Substitutions in an antibody Fv against an SH3 domain-containing protein

The target was an SH3 domain-containing protein, or possibly one domain of it: MSTMYEDVDIENPDGVSGDGNDICDGLIGVVVNCLSLNIREKASVDSDVIAEAKALDELKIDMVNSNDDWYAVCTVAGIEGFCMKKFIAVRK

The starting antibody Fv, numbered sequentially along each chain, was: VH: QITLKESGPTLVKPTQTLTLTCTVSGFSVTNFGVNWIRQPPGKALEWLGVIILLDIKEYNAAFMSRLTITKDNSKNQVVLTMNNMDPVDTATYYCARDTGSSEGTAFLYWGQGTLVTVSS VL: DIQMTQSPSSLSASVGDRVTITCKASQDTEKLLAWYQQKPGKAPKLLIYDASKRATGVPDRFSGSGYGTDFTFTISSLQPEDIATYFCQQDFKIQATFGQGTKLEIK

The two are predicted to dock like this:
Amino acid sequence: MSTMYEDVDIENPDGVSGDGNDICDGLIGVVVNCLSLNIREKASVDSDVIAEAKALDELKIDMVNSNDDWYAVCTVAGIEGFCMKKFIAVRK
Amino acid sequence: QITLKESGPTLVKPTQTLTLTCTVSGFSVTNFGVNWIRQPPGKALEWLGVIILLDIKEYNAAFMSRLTITKDNSKNQVVLTMNNMDPVDTATYYCARDTGSSEGTAFLYWGQGTLVTVSS
Amino acid sequence: DIQMTQSPSSLSASVGDRVTITCKASQDTEKLLAWYQQKPGKAPKLLIYDASKRATGVPDRFSGSGYGTDFTFTISSLQPEDIATYFCQQDFKIQATFGQGTKLEIK
Repeated sequence: MSTMYEDVDIENPDGVSGDGNDICDGLIGVVVNCLSLNIREKASVDSDVIAEAKALDELKIDMVNSNDDWYAVCTVAGIEGFCMKKFIAVRK
Repeated sequence: QITLKESGPTLVKPTQTLTLTCTVSGFSVTNFGVNWIRQPPGKALEWLGVIILLDIKEYNAAFMSRLTITKDNSKNQVVLTMNNMDPVDTATYYCARDTGSSEGTAFLYWGQGTLVTVSS
Repeated sequence: DIQMTQSPSSLSASVGDRVTITCKASQDTEKLLAWYQQKPGKAPKLLIYDASKRATGVPDRFSGSGYGTDFTFTISSLQPEDIATYFCQQDFKIQATFGQGTKLEIK
């Protein structure tokens, strides 16, 4: 059973592009299923929270550094961290 | 004050379609996911599915072929539709909302539940 | 699916007793584990989330602990109003799964 929302079709005429950082150059994820999403230093609920994103915020996803339950992400402010996949819908 | 309330109770014949409405107040269904969870008599709770922001849906794989969850933002309502009902689907049906925490989906807010009986 | 197994399925204890219920997950849930109280004819009530945190208004005789796959729920001094069924739920995956419950009765 997947922890992420697969097959989500979110209409977005303007994509978000990265600019020279591998973790910030990736797919676009949208924060769903929570009001505020913790961005953590490591891929664990025991890891320090280093940033937060709000519902419907967009994050860049680094699929290479992601694992089964956590996305490696970059915030709009350029903060690199991890968040749980269950709160992210990947934009096609 | 956050509240959820399921329509019913309902008697349904086998093969018919169940439709339940969850009416919520104290929060907007545009901002929070609403879950459907059922409990057959004397048995464990079973999570059925959730509808969240942007009408994104996730269903329990065991039910996904006959289950649809939709919402009406203007009425602050979430609707469960389950096709091809069978006597084993007799249960109390709840709508519920999680804490809003990004760390989990523990269900803090529950409706009172509605009994659905499936019998000929 | 993550399967949740509780032990015992039922128990009987006296007022003032310490009561312990266990929950085992088939897969690692870190600490994303909740405990609920359910009285007959009522909806479940959240008592514990994140394995050990009490929900607002929950008396401090209720506690939880554990990490990964093995979790414990404790009532330190059983009260008459604690007659209910108690069950765990993992919320690590979006598909929540629930333990079968432990029916608690008072002698």

Nothing here was measured at the bench; every structure and outcome is a computed prediction.

With heavy-chain S101R in place, predicted binding fell. Serine at this CDR-H3 position only grazed the target's C34 and F87, and arginine did no more. Some packing appeared elsewhere, but neighbouring heavy-chain S102 lost a hydrogen bond to the backbone of target S36, so the bulky side chain may have unsettled the loop. The starting design remained the running best.

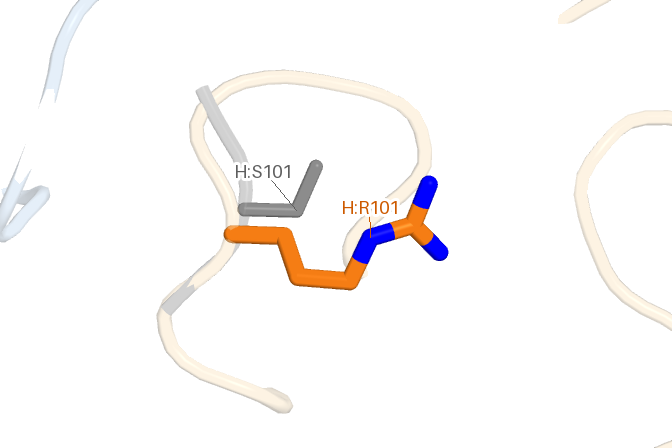
Heavy-chain S101R, with the old side chain gray and the new one orange; target residues are blue in close-ups, though none is near enough to appear here. Each close-up shows one of several predicted models, with close polar atoms joined by dashes; the text follows the consensus of the predictions, so the two can differ.

Heavy-chain N31F + L53P rendered the antibody a weaker binder in the model. Phenylalanine in CDR-H1 brushed target L35 as lightly as asparagine had, while proline in CDR-H2 gave up leucine's packing against target L56. That lost hydrophobic contact is a plausible cause, though the substitutions were not tried separately. Neither was kept.

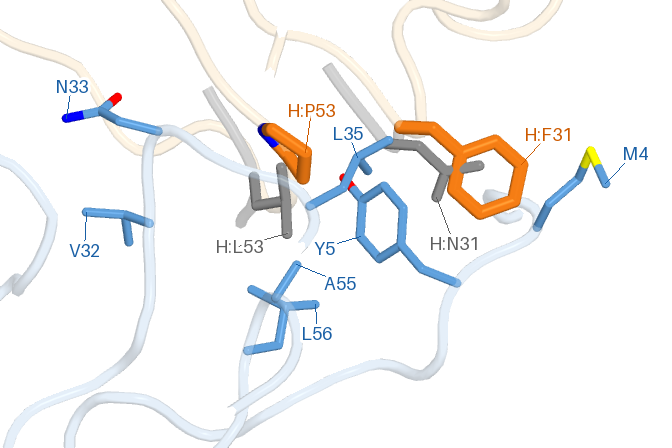
Heavy-chain N31F + L53P, with target residues including V32, L35 and L56.

Heavy-chain D98E + G100A is worth a look, because it left predicted binding about where it was. In CDR-H3, the longer glutamate turned a faint contact with target N33 into a hydrogen bond, while alanine lost glycine's light touch on target C34 and L35. Packing grew elsewhere, but heavy-chain S102 again lost its bond to the target's S36 backbone. Gains and losses may have cancelled, and the running best stood.

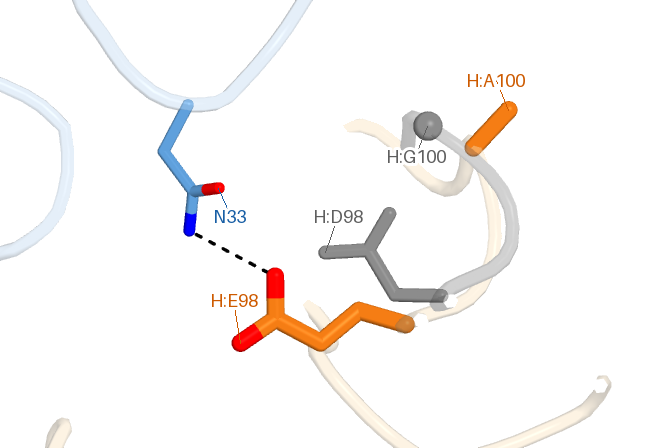
Heavy-chain D98E + G100A, with target N33.

The predicted effect of light-chain I94D on affinity was detrimental. Isoleucine in CDR-L3 had rested against target Y5, whereas aspartate merely skimmed target K86 and formed no salt bridge. The design seems to have traded nonpolar packing for a charge without a firm partner, and it was dropped.

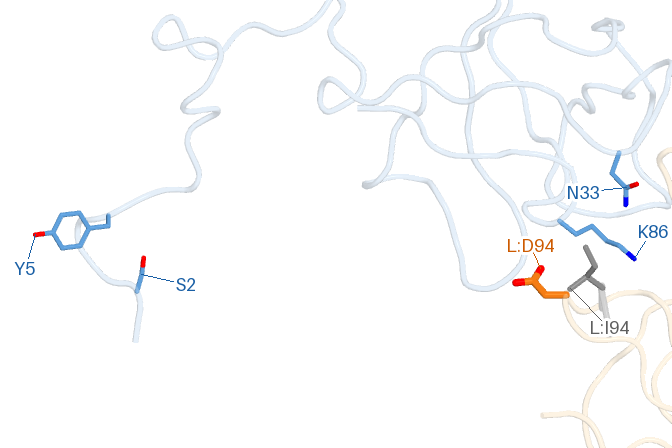
Light-chain I94D, with target S2, Y5, N33 and K86.

With heavy-chain G33S + light-chain T29I in place, predicted binding rose. Glycine in CDR-H1 had hardly reached target N33, but serine, with its small hydroxyl-bearing side chain, made a hydrogen bond to it. The CDR-L1 position had no steady target contact before or after. Serine is therefore the likelier contributor, though no design isolated it. Both substitutions went into the new running best.

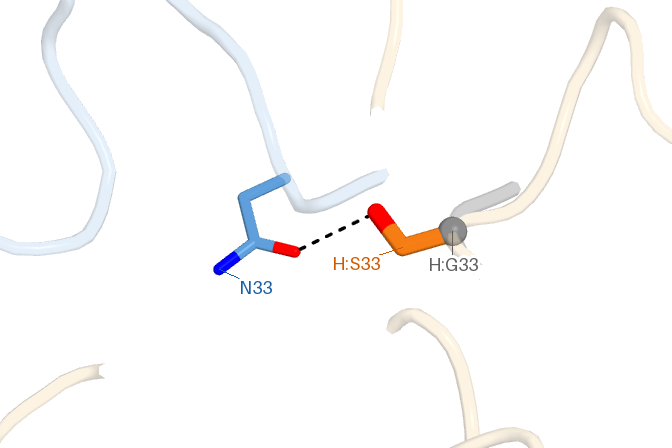
Heavy-chain G33S, with target N33.

Heavy-chain T105M + light-chain I94F made the antibody a far weaker predicted binder. Threonine in CDR-H3 had hydrogen-bonded to target K86 and leaned on F87, and the light-chain isoleucine lay against target M1 in the running best. The new design could not be placed on the target with confidence, so its contacts offer no explanation. Both substitutions were discarded.

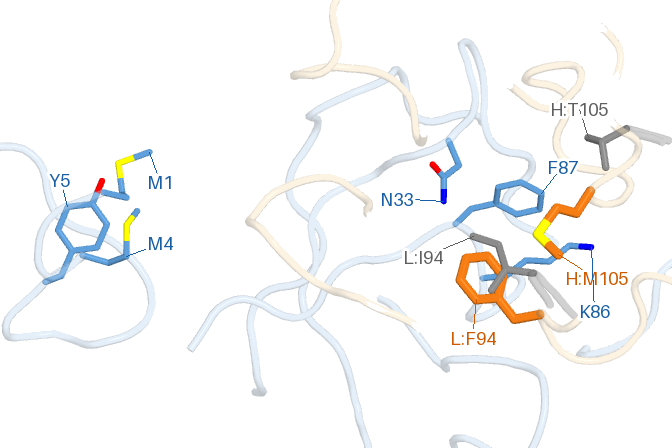
Heavy-chain T105M + light-chain I94F, with target residues including M1, K86 and F87.

Heavy-chain I52L deserves a look, because it greatly improved predicted binding. Leucine in CDR-H2 sat against the same target residues as isoleucine, V32 and N33, but adjacent heavy-chain L53 gained a backbone-to-backbone hydrogen bond with target V32. Leucine branches one carbon farther from the main chain, which may have let the loop settle into that bond. This design became the running best.

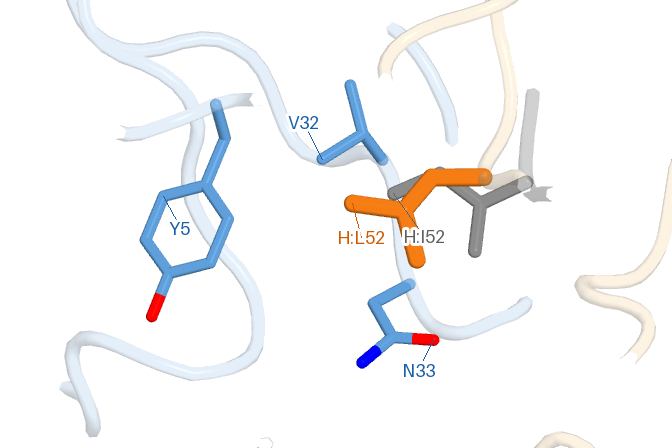
Heavy-chain I52L, with target Y5, V32 and N33.

For heavy-chain F32K, the expected effect on affinity was strongly detrimental. Lysine in CDR-H1 still lay against target L35, but heavy-chain S102 lost its hydrogen bond to the backbone of target N38 and its packing with target F87. A flexible, charged side chain probably made a poor replacement for a ring that covered a leucine and may also have steadied CDR-H3. Phenylalanine stayed.

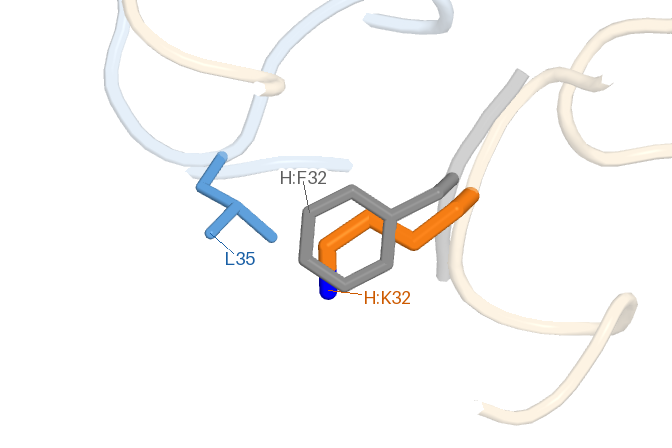
Heavy-chain F32K, with target L35.

With light-chain E30D in place, modelled binding fell. Glutamate in CDR-L1 had nestled against target S44 and V45, hydrogen-bonding to S44 and to the V45 backbone. Aspartate kept only the V45 packing. It shed an unfavorable approach to the like-charged target D46, but, being one carbon shorter, apparently could not reach the hydrogen-bond partners. Glutamate was retained.

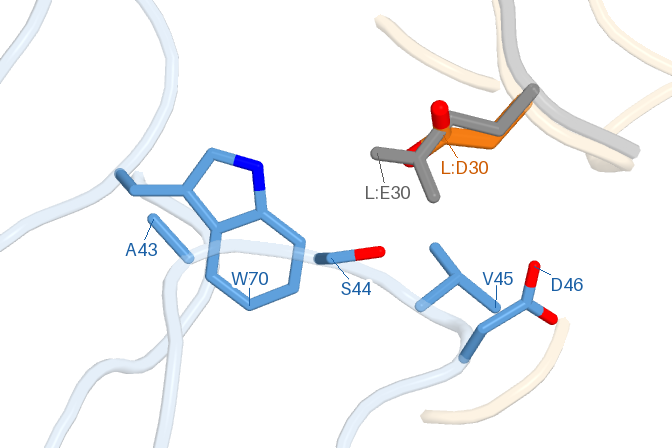
Light-chain E30D, with target residues including S44, V45 and D46.

Heavy-chain N31Y + L53Y rendered the binder far less potent in the prediction. Y31 lost asparagine's faint contact with target L35. Y53 packed against target V32, A55 and L56 and hydrogen-bonded to the C34 backbone, but leucine's backbone bond with target V32 disappeared, as did the packing of heavy-chain I56 against target Y5. The larger ring may have displaced CDR-H2, although either substitution could have contributed. The running best was unchanged.

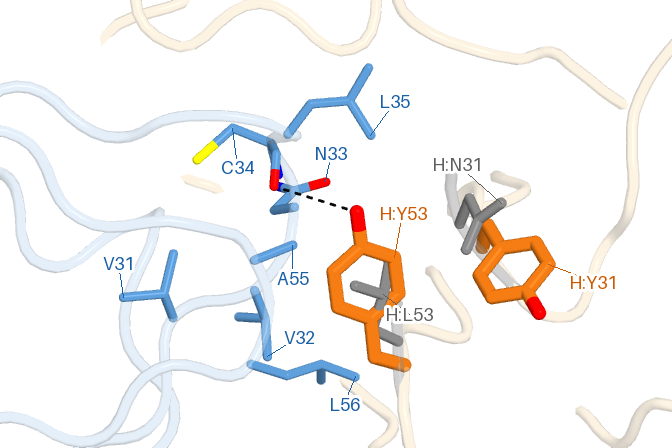
Heavy-chain N31Y + L53Y, with target residues including V32, C34, L35, A55 and L56.

Heavy-chain S102D + light-chain I94N is worth a look, because it severely impaired predicted binding. The CDR-H3 serine had fitted against target C34, L37 and F87 while hydrogen-bonding to the backbones of S36 and N38. The light-chain isoleucine had only grazed target N33 and K86. A charge may be costly in the serine's snug site, but the pair gave no reliable pose to check this against, and it was set aside.

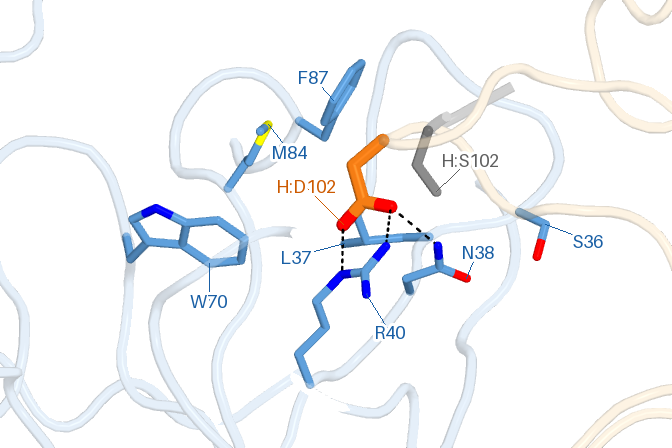
Heavy-chain S102D, with target residues including S36, L37, N38 and F87.

The computed effect of heavy-chain N31M + light-chain L32R on affinity was detrimental. Methionine firmed up asparagine's glancing contact with target L35. Arginine in CDR-L1 preserved leucine's packing against target V45 and M84 but brought a positive charge close to target K86. That repulsion may have outweighed any gain, and neither substitution was carried forward.

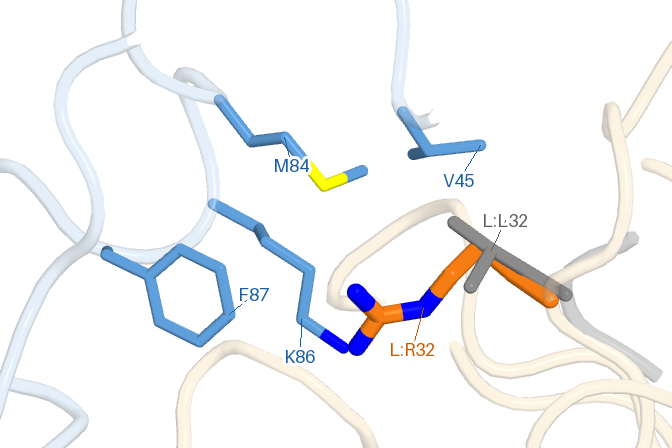
Light-chain L32R, with target V45, M84, K86 and F87.

With heavy-chain F32V + L52R in place, predicted binding fell steeply. Valine lost phenylalanine's hold on target L35. Arginine kept leucine's contacts with target V32 and N33 and added a hydrogen bond to the K86 backbone. Elsewhere, heavy-chain S102 gained a hydrogen bond to target N38, and heavy-chain T105 came away from target F87. The new polar contacts apparently did not repay the lost packing, so the running best stood.

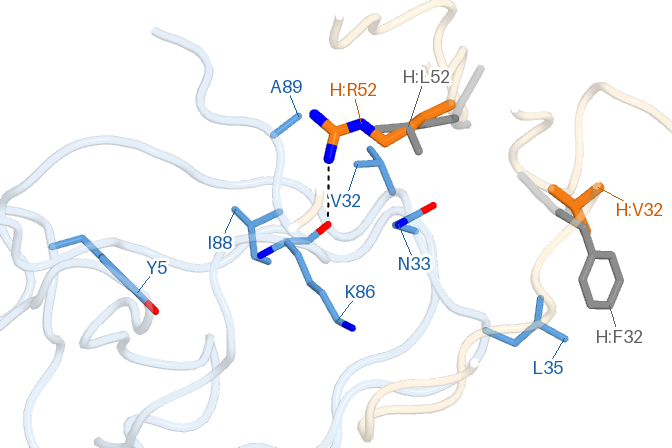
Heavy-chain F32V + L52R, with target residues including V32, N33, L35 and K86.

Heavy-chain L52P + E103D left the antibody a much weaker binder in the model. Proline scarcely met target V32 and N33, where leucine had packed. Aspartate in CDR-H3 kept glutamate's salt bridge to target R40 but lost its hydrogen bond to N38. The pose shifted, heavy-chain L53 lost its backbone bond with target V32, and heavy-chain I56 left target Y5. Proline's rigid backbone may have distorted CDR-H2, though the shorter acid could share the blame. Neither was kept.

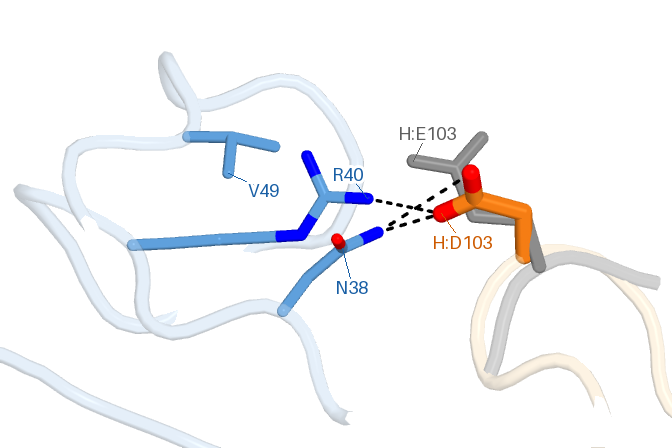
Heavy-chain E103D, with target N38, R40 and V49.

Heavy-chain N31E + light-chain E30L merits a look, because it greatly impaired predicted binding. The heavy-chain position still only brushed target L35. Leucine, like aspartate before it, kept the packing against target V45 but lost glutamate's hydrogen bonds, again suggesting that those bonds mattered. Light-chain L32 and Y67 also lost their packing against target V45 and D46, respectively. Neither substitution was tried alone, and the pair was dropped.

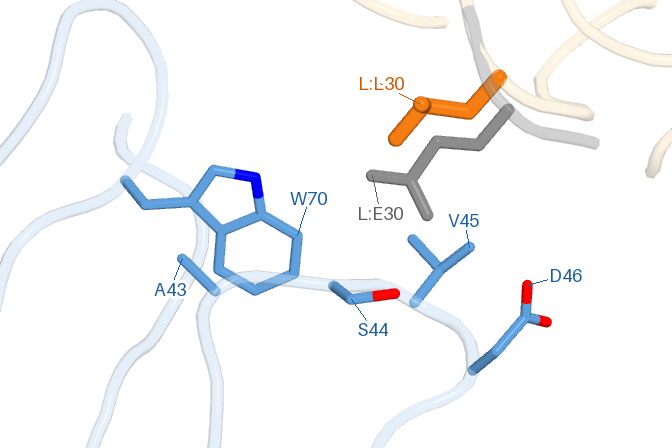
Light-chain E30L, with target residues including S44, V45 and D46.

The best design overall carried heavy-chain G33S + I52L and light-chain T29I. Its interface was modelled with confidence, and it was predicted to bind far better than the starting design.

Its sequence was: VH: QITLKESGPTLVKPTQTLTLTCTVSGFSVTNFSVNWIRQPPGKALEWLGVILLLDIKEYNAAFMSRLTITKDNSKNQVVLTMNNMDPVDTATYYCARDTGSSEGTAFLYWGQGTLVTVSS VL: DIQMTQSPSSLSASVGDRVTITCKASQDIEKLLAWYQQKPGKAPKLLIYDASKRATGVPDRFSGSGYGTDFTFTISSLQPEDIATYFCQQDFKIQATFGQGTKLEIK

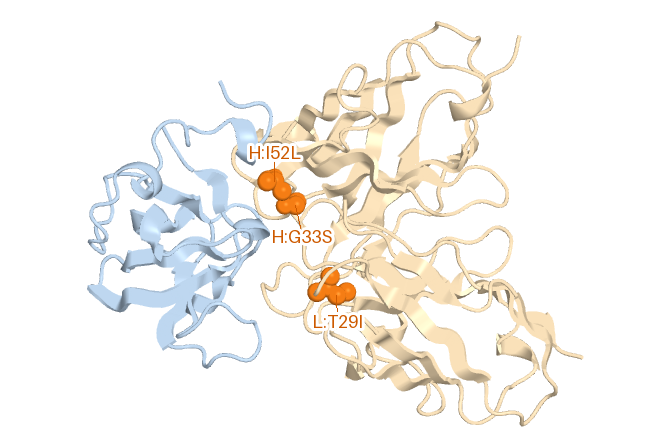
The whole final complex, with the target pale blue, the binder pale orange and the side chains that differ from the start as orange spheres.

Around the target's V32, N33, L35 and L56, the predictions favor well-fitted, mostly hydrophobic heavy-chain residues. The clearest case is leucine at 52, which came with a backbone bond from heavy-chain L53 to target V32. They also favor phenylalanine at heavy-chain 32 against target L35 and, less certainly, leucine at 53 and a small hydrogen-bonding serine at 33. In CDR-H3, the favored design uses small, neutral S102 along the target's S36 to N38 backbone, E103 against target R40, and T105 against target K86 and F87, though these were only changed in pairs.

On the light chain, the predictions favor glutamate at 30, long and polar enough to hydrogen-bond with target S44 and V45, and probably an uncharged, hydrophobic residue at 32 against target V45 and M84. Light-chain K31, Y67, D91, F92 and K93 also contact the target but were never varied.

The predictions argue against adding charge at heavy-chain 32 or 101 or light-chain 94, and against shortening light-chain E30. With the doubt that paired substitutions carry, they also disfavor proline at heavy-chain 52 or 53, a bulky ring at 53, and a positive charge near target K86. Above all, they favor preserving hydrogen bonds to the target's backbone, since no design that lost one came out ahead, whatever contacts it added.